The target was a DUF1818 domain-containing protein from Synechocystis.

Target sequence: MKIRTIQEGEGWRWGFDPNASDFPFLIGSEDWAVELTGAEFADFHRLSRELAQTVTAIAGELMEEEKICCELSSELIWLEIEGYAHAYGLRFILQQGRKVEGGWPAEMVPGLLSSLQTHS

Starting nanobody (VHH) binder, numbered sequentially along the chain: EVQLLESGGGEVQPGGSLRLSCAASGFTLSNYHMSWYRQAPGKQREWVSIILTDGNTAYAESVKGRFTISRDNAKNTLYLQMSSLRAEDTAVYYCARSLPPGGGGSGGPGNYYWGQGTLVTVKP

Predicted structure:
Amino acid sequence: MKIRTIQEGEGWRWGFDPNASDFPFLIGSEDWAVELTGAEFADFHRLSRELAQTVTAIAGELMEEEKICCELSSELIWLEIEGYAHAYGLRFILQQGRKVEGGWPAEMVPGLLSSLQTHS
Amino acid sequence: EVQLLESGGGEVQPGGSLRLSCAASGFTLSNYHMSWYRQAPGKQREWVSIILTDGNTAYAESVKGRFTISRDNAKNTLYLQMSSLRAEDTAVYYCARSLPPGGGGSGGPGNYYWGQGTLVTVKP
Repeated sequence: MKIRTIQEGEGWRWGFDPNASDFPFLIGSEDWAVELTGAEFADFHRLSRELAQTVTAIAGELMEEEKICCELSSELIWLEIEGYAHAYGLRFILQQGRKVEGGWPAEMVPGLLSSLQTHS
Repeated sequence: EVQLLESGGGEVQPGGSLRLSCAASGFTLSNYHMSWYRQAPGKQREWVSIILTDGNTAYAESVKGRFTISRDNAKNTLYLQMSSLRAEDTAVYYCARSLPPGGGGSGGPGNYYWGQGTLVTVKP
């Protein structure tokens, strides 16, 4: 039996429970959490990386006051960033069955994304 | 020679739609990040939308949900579909080419090529 892992920072957390059969992953904050299937979490992780890379690729072309929106989706999850290239929020909607949504304000996103890239 | 030629501008009523085109020549459009910018009278040019070489897109917050950038690689043409137009969308719209991924910061020669623009007027 393997032990559940939790990664967390100010305003965000995500976890993996190797003993869960249906929903081994969790994403959330201090006040809320959503359980995810392995496929849903894989899409969340991949799309969040692609969105962050998209913002990085265009950051030098934006004026400081310009806000952006960028979204990506799969059959399982819709994911969006909104805000400034250096300070943006992240929001998701599960597209199958449960139709759950959630998100993190801009100040929480850097820690979340860094943790996902480091512990994947 | 690199050329970008915008077309499709015109007058529309509030809530109307237009589709802008940007015909590219002298390069393969899909090898570059391609952008739309706009400039209203008396204002600085502002970024509107970008499509990256991998097909991912991003939008200025002011146009999200109303504008869609796309491209047709066979025609070497970039598009901006505009809907739900508002008076504040009145501007000259420019197509712009940036360098391929990893290239082109500010200050490099030829990092940005611009078209001559097409005027969009949304009547009050």

All structures and binding effects described here were computed rather than measured.

## Variant 1: p.Thr57Met

The CDR2 substitution p.Thr57Met left computed binding essentially unchanged. Binder Thr57 had only grazed target Cys70 and Glu71, and the longer, more hydrophobic methionine merely brushed Cys70. Neither side chain appeared to contribute much, and the starting design remained the incumbent, the best design so far.

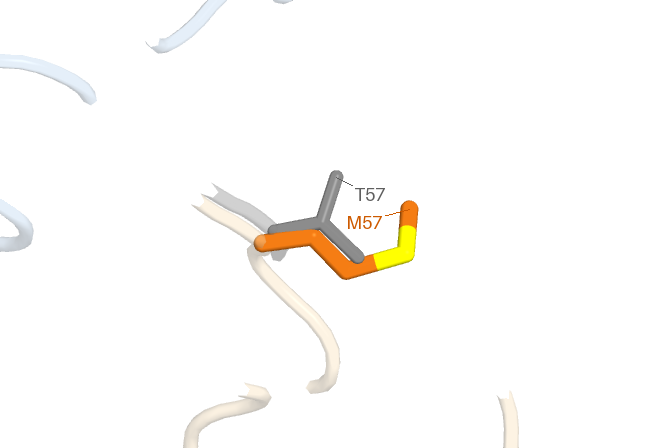
The p.Thr57Met site, with the old side chain gray and the new one orange; target residues, blue in close-ups, are too distant to be drawn here. Throughout, dashed lines are the polar contacts of just the one model drawn; the text goes by what most predictions agree on, which may be fewer bonds.

## Variant 2: p.Tyr112Phe

In CDR3, p.Tyr112Phe was predicted to be severely damaging. Binder Tyr112 had rested against target Glu61, whereas the variant could not be placed reliably on the target. Phenylalanine lacks only the tyrosine hydroxyl, but without a dependable structure the contacts could not explain so large a loss. Tyrosine was retained.

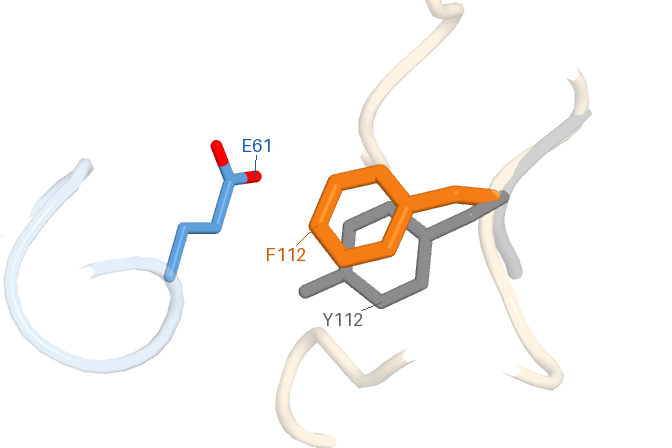
The p.Tyr112Phe variant laid onto the incumbent's pose, with target Glu61.

## Variant 3: p.Tyr112Asp

With p.Tyr112Asp, the binder came out far behind the incumbent in the prediction. A short, acidic side chain replaced the ring that had lain against target Glu61, and no trustworthy binding arrangement emerged. Repulsion between the carboxylates was a possible cause, though an unconfirmed one. The substitution was dropped.

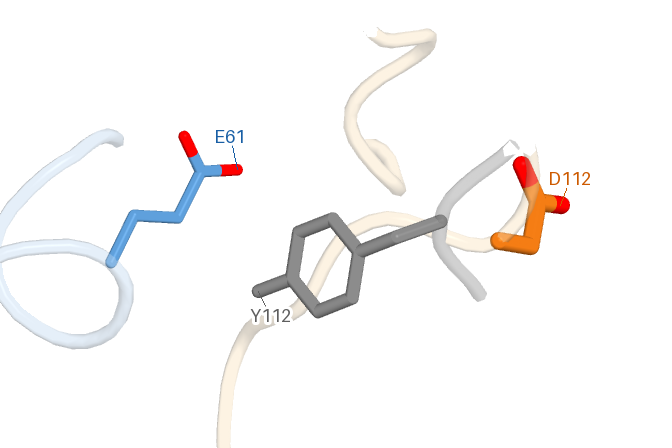
The p.Tyr112Asp variant superimposed on the incumbent's pose, with target Glu61.

## Variant 4: p.Asp54Asn

The modelled interaction got stronger with p.Asp54Asn in CDR2, and this variant became the incumbent. Neither residue at binder position 54 made a persistent contact with the target, although binder Ser35 gained a hydrogen bond to target Glu61. Removing a negative charge may have suited a target site rich in glutamates, but any such benefit was indirect.

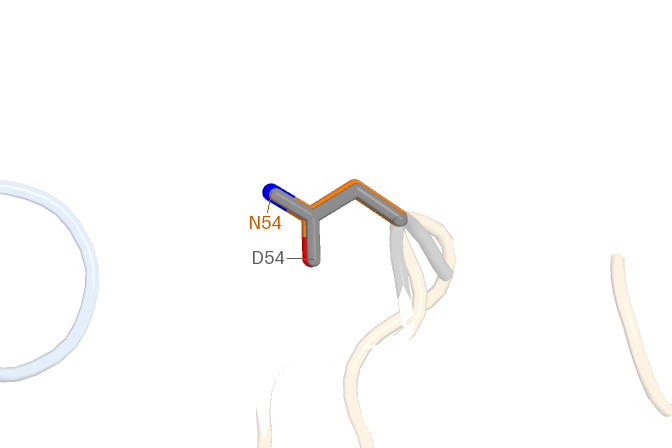
The p.Asp54Asn site, with no target residue near enough to be drawn.

## Variant 5: p.Leu52Ile

Computed binding went up with p.Leu52Ile in CDR2, which was carried forward alongside p.Asp54Asn. Leucine and isoleucine both lay against target Thr54, so the differences appeared elsewhere. Binder Ile50 came to rest against target Glu61, and the backbones of binder Gly104 and Gly105 formed hydrogen bonds to that same glutamate. Meanwhile, binder Ser35 lost its bond to it, and binder Trp47 lost its packing with target Ile58. Moving the side-chain branch closer to the backbone may have adjusted the fit so that CDR3 could engage the target helix.

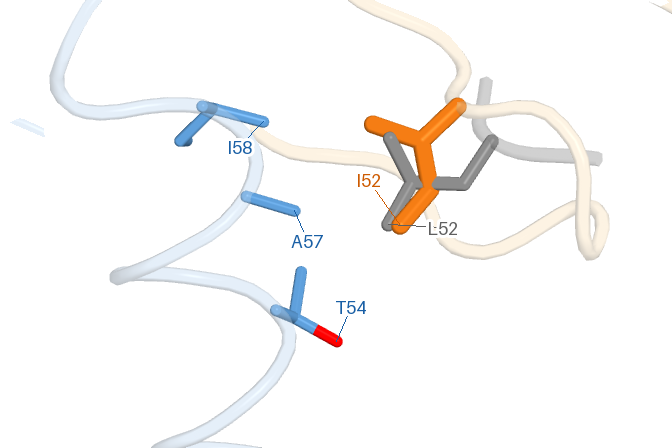
The p.Leu52Ile substitution beside target Thr54, Ala57 and Ile58.

## Variant 6: p.Asn56Thr

The CDR2 substitution p.Asn56Thr made the modelled interaction much weaker and was not kept. In the incumbent, binder Asn56 hydrogen-bonded to the helical target residues Glu50 and Thr54. Threonine instead sat against target Thr54 and Leu72 without those bonds, probably because its shorter side chain could not reproduce the reach and geometry of the amide. Binder Ile50 also lost contact with target Glu61, and new packing between the binder's own Glu61 and target Cys69 did not compensate.

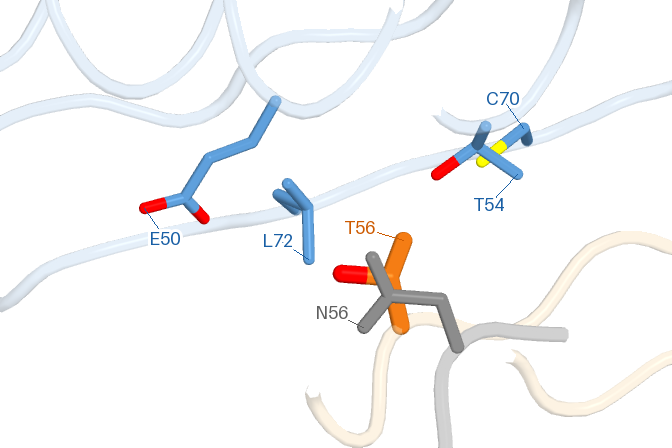
The p.Asn56Thr substitution with target Glu50, Thr54, Cys70 and Leu72.

## Variant 7: p.Tyr59Phe

In CDR2, p.Tyr59Phe was predicted to be tolerated, with no real gain, so the incumbent stood. Both residues at binder position 59 formed a backbone-to-backbone hydrogen bond with Cys69 on a target strand. Such a bond does not involve the ring hydroxyl, which likely explained why its removal mattered little.

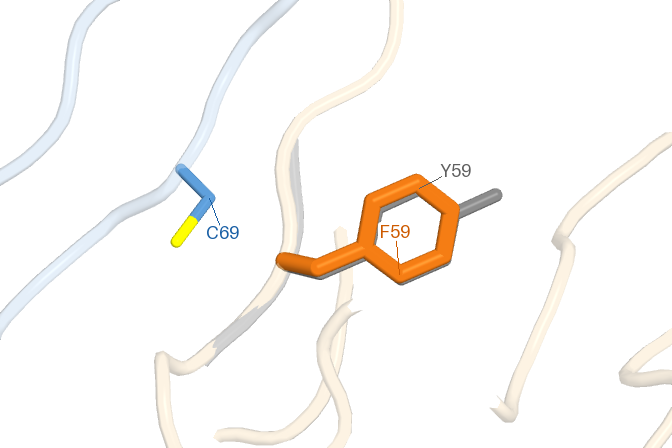
The p.Tyr59Phe substitution next to target Cys69.

## Variant 8: p.Ser106Gly

The CDR3 variant p.Ser106Gly came out about level in the prediction and was not adopted. Binder Ser106 had made only glancing contact with target Gly60, whereas the more flexible glycine formed a main-chain hydrogen bond with it. However, binder Glu61 lost its main-chain bond to target Lys67, and the two changes may have offset each other.

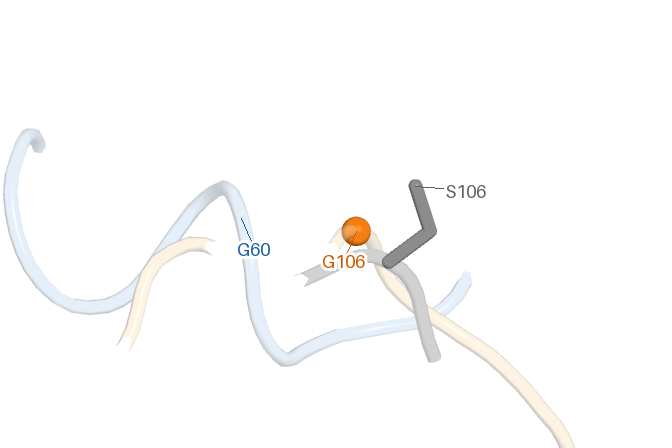
The p.Ser106Gly substitution near target Gly60.

## Variant 9: p.Ala58Glu

Computed binding went down sharply with p.Ala58Glu in CDR2. The methyl group of binder Ala58 had fitted against Cys70 on the target strand, and the glutamate variant yielded no reliable placement. A plausible inference was that this snug, largely nonpolar spot had no room for a long, charged side chain. Alanine stayed.

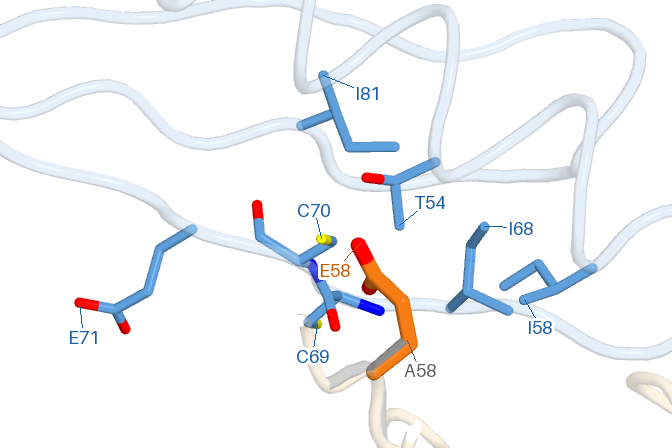
The p.Ala58Glu variant laid onto the incumbent's pose, with target residues including Thr54, Ile58, Ile68 and Cys70.

## Variant 10: p.Tyr112Val

The modelled interaction was about as strong with p.Tyr112Val as without it. In the incumbent, binder Tyr112 lay against target Glu61 and hydrogen-bonded to both its side chain and its backbone, while valine scarcely reached it. The contrast with variants 2 and 3 might have reflected the changed background, in which binder Gly104 and Gly105 also held that glutamate. Both background and replacement differed, however, so this remained uncertain. The incumbent was kept.

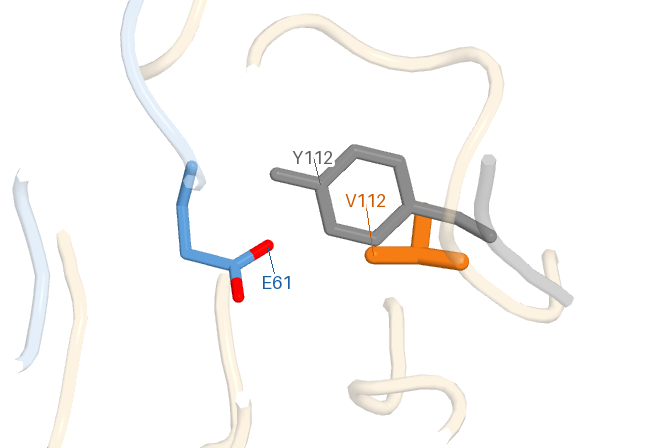
The p.Tyr112Val substitution beside target Glu61.

## Variant 11: p.Asn56Ile

The substitution p.Asn56Ile was predicted to be damaging and was discarded. Isoleucine made nonpolar contact with target Thr54 and Leu72 but could not supply the hydrogen bonds that asparagine had made to target Glu50 and Thr54. The backbone bonds from binder Gly104 and Gly105 to target Glu61 also disappeared. As with threonine, packing seemed a poor exchange for the amide's polar contacts.

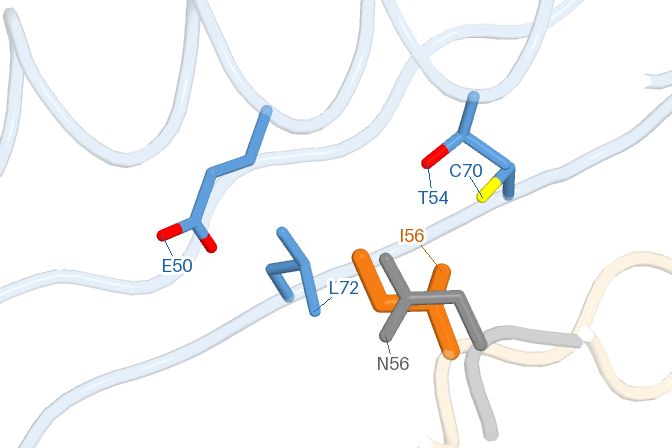
The p.Asn56Ile substitution among target Glu50, Thr54, Cys70 and Leu72.

## Variant 12: p.Tyr112Arg

Computed binding held roughly steady with p.Tyr112Arg, leaving the incumbent in place. Despite its positive charge, arginine formed no salt bridge with target Glu61, the tyrosine's former partner, nor any other lasting target contact. Binder Gly104 and Gly105 lost their bonds to that glutamate, and binder Gly107 lost its bond to target Gly60. The contacts did not explain why these losses cost so little.

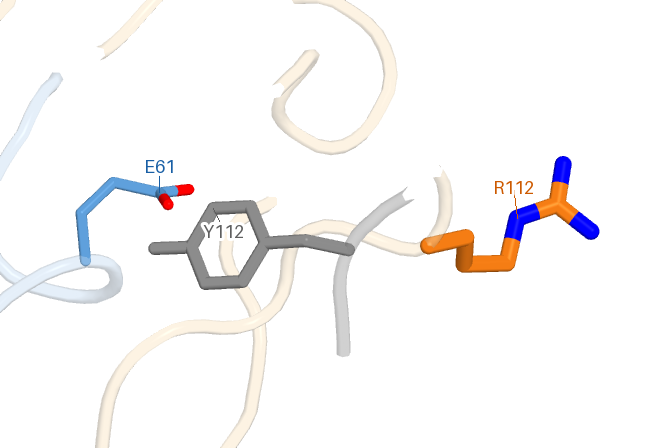
The p.Tyr112Arg substitution with target Glu61.

## Variant 13: p.Ala58Phe

The variant carrying p.Ala58Phe came out far behind in the prediction and was set aside. Binder Ala58 had nestled against target Cys70, but with phenylalanine there the complex could not be modelled with confidence. Since a hydrophobic ring and a charged glutamate both fared very poorly, excess size was the simplest shared explanation.

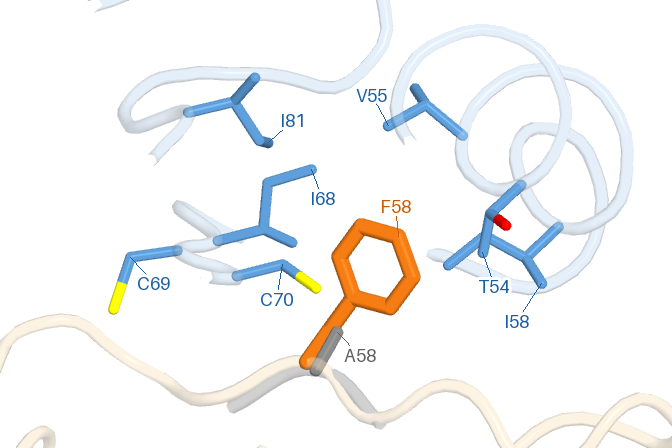
The p.Ala58Phe substitution with target residues including Thr54, Ile58, Ile68, Cys70 and Ile81.

## Variant 14: p.Ser98Tyr

With p.Ser98Tyr in CDR3, the modelled interaction got weaker, and serine was retained. Binder Ser98 had only skimmed target Glu61. Tyrosine pressed against that residue, but the glutamate lost its packing with binder Ile50 and its hydrogen bonds from the backbones of binder Gly104 and Gly105. The bulky ring may have displaced more useful partners.

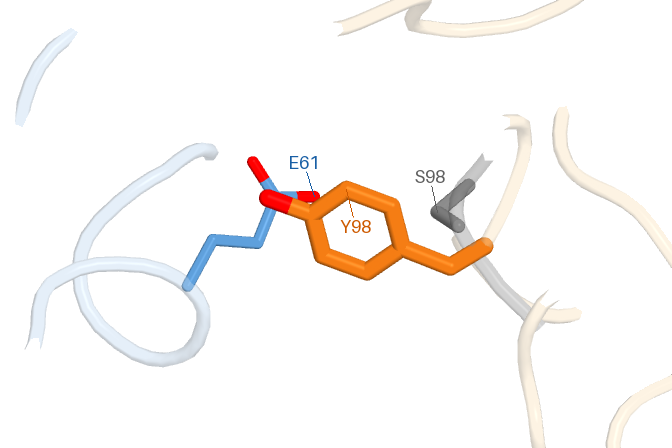
The p.Ser98Tyr substitution next to target Glu61.

## Variant 15: p.Ile50Asn

Computed binding went down with p.Ile50Asn in CDR2, which was not carried forward. Binder Ile50 had lain against target Ile58 and Glu61. Asparagine still touched the former and hydrogen-bonded to the latter, while binder His33 gained packing with target Ala57. However, the bond from binder Asn56 to target Glu50 was lost, as were those from binder Gly104 and Gly105 to target Glu61. A polar amide probably suited the neighboring target isoleucine less well and unsettled the surrounding bonds.

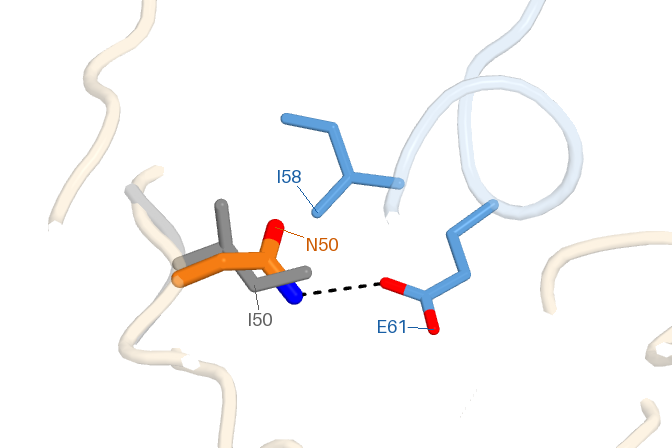
The p.Ile50Asn substitution beside target Ile58 and Glu61.

## Variant 16: p.Ser98Asn

The substitution p.Ser98Asn put the binder behind the incumbent in the prediction and was dropped. Where serine had hardly touched target Glu61, asparagine both packed against it and hydrogen-bonded to it. Once again, though, binder Gly104 and Gly105 lost their bonds to that residue. Together with the tyrosine result, this suggested that larger side chains at binder position 98 competed with the loop backbone for the same glutamate.

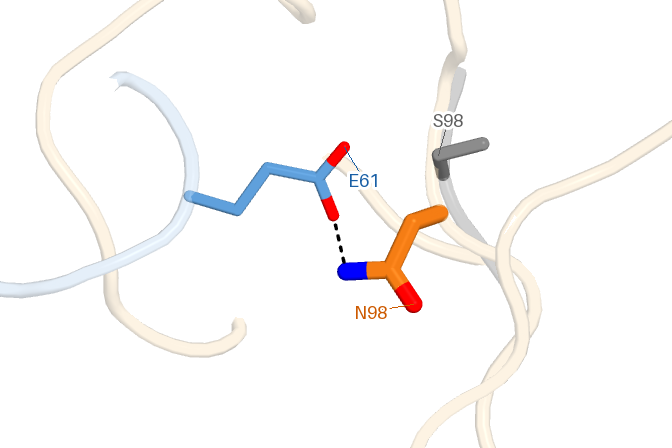
The p.Ser98Asn substitution near target Glu61.

## Variant 17: p.Gly107Ile

In CDR3, p.Gly107Ile was predicted to be highly damaging. Binder Gly107 had shared a main-chain hydrogen bond with target Gly60, whereas isoleucine made no consistent target contact. Binder Ile50 and Gly104 also lost their contacts with target Glu61, and binder Asn56 its bond to target Glu50. Glycine permits backbone angles that a branched residue disfavors, so the loop may have been forced out of shape. The incumbent was unchanged.

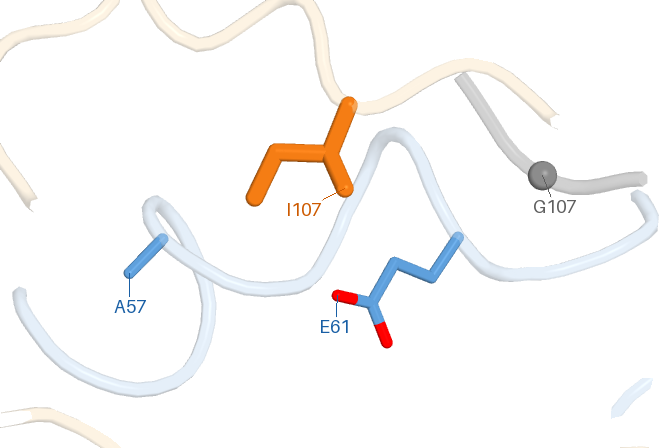
The p.Gly107Ile site with the earlier binder laid onto the variant's pose, showing target Ala57 and Glu61.

## Variant 18: p.His33Phe

The CDR1 substitution p.His33Phe was predicted to be advantageous, and the variant became the incumbent. Binder His33 had only brushed target Ala57 and Glu61, whereas phenylalanine settled against Ala57. A nonpolar ring was probably the better cover for that methyl group on the target helix. The gain came despite lost backbone hydrogen bonds from binder Trp47, Gly105 and Gly107 to target Glu66, Glu61 and Gly60, respectively.

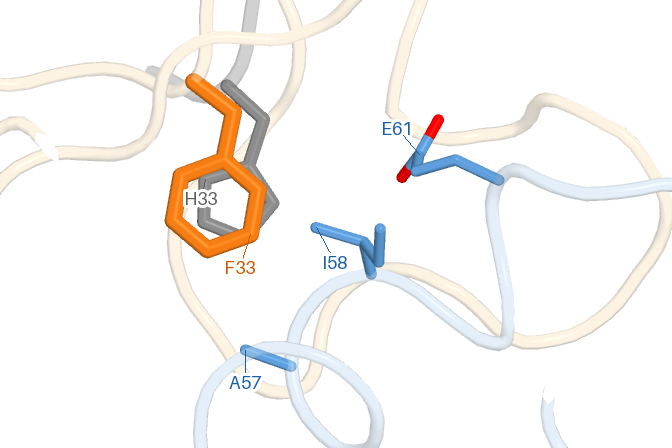
The p.His33Phe substitution with target Ala57, Ile58 and Glu61.

## Final design

The best design overall combined p.Asp54Asn, p.Leu52Ile and p.His33Phe. It came out far ahead of the starting design in the prediction, and its interface was modelled with confidence.

Final sequence: EVQLLESGGGEVQPGGSLRLSCAASGFTLSNYFMSWYRQAPGKQREWVSIIITNGNTAYAESVKGRFTISRDNAKNTLYLQMSSLRAEDTAVYYCARSLPPGGGGSGGPGNYYWGQGTLVTVKP

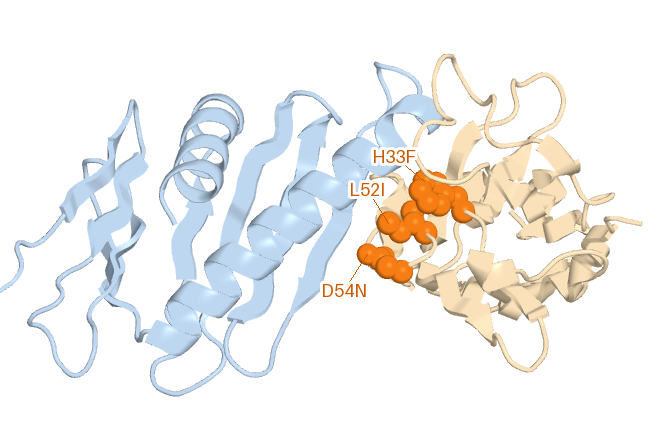
The whole final complex, with the target pale blue, the binder pale orange and the side chains that differ from the start as orange spheres.

## What the predictions favored

The predictions favored nonpolar binder side chains along the target's helical surface: Phe33 against target Ala57, and Ile50 against target Ile58 and Glu61. Beside them, binder Asn56 supplied an amide that hydrogen-bonded to target Glu50 and Thr54. Isoleucine was preferred to leucine at binder position 52, and neutral asparagine to aspartate at 54, although neither made a steady contact in the final model.

The target's strands and loop supported the rest of the interface. Binder Trp47 lay against target Leu62, Glu66 and Ile68, while the backbones of binder Tyr59 and Glu61 paired with target Cys69 and Lys67, respectively. Binder Lys64 formed salt bridges with target Glu80 and Glu82. Of these binder positions only 59 was varied, and either tyrosine or phenylalanine served there.

Small residues were favored at binder Ala58, Ser98 and Gly107. Binder position 112 gave mixed results, accepting valine or arginine in a later background but neither phenylalanine nor aspartate in the starting one. Overall, the predictions argued against adding bulk opposite target Cys70, trading the binder's Asn56 amide for packing, making binder position 50 polar, stiffening CDR3 at Gly107, or crowding target Glu61 from binder position 98.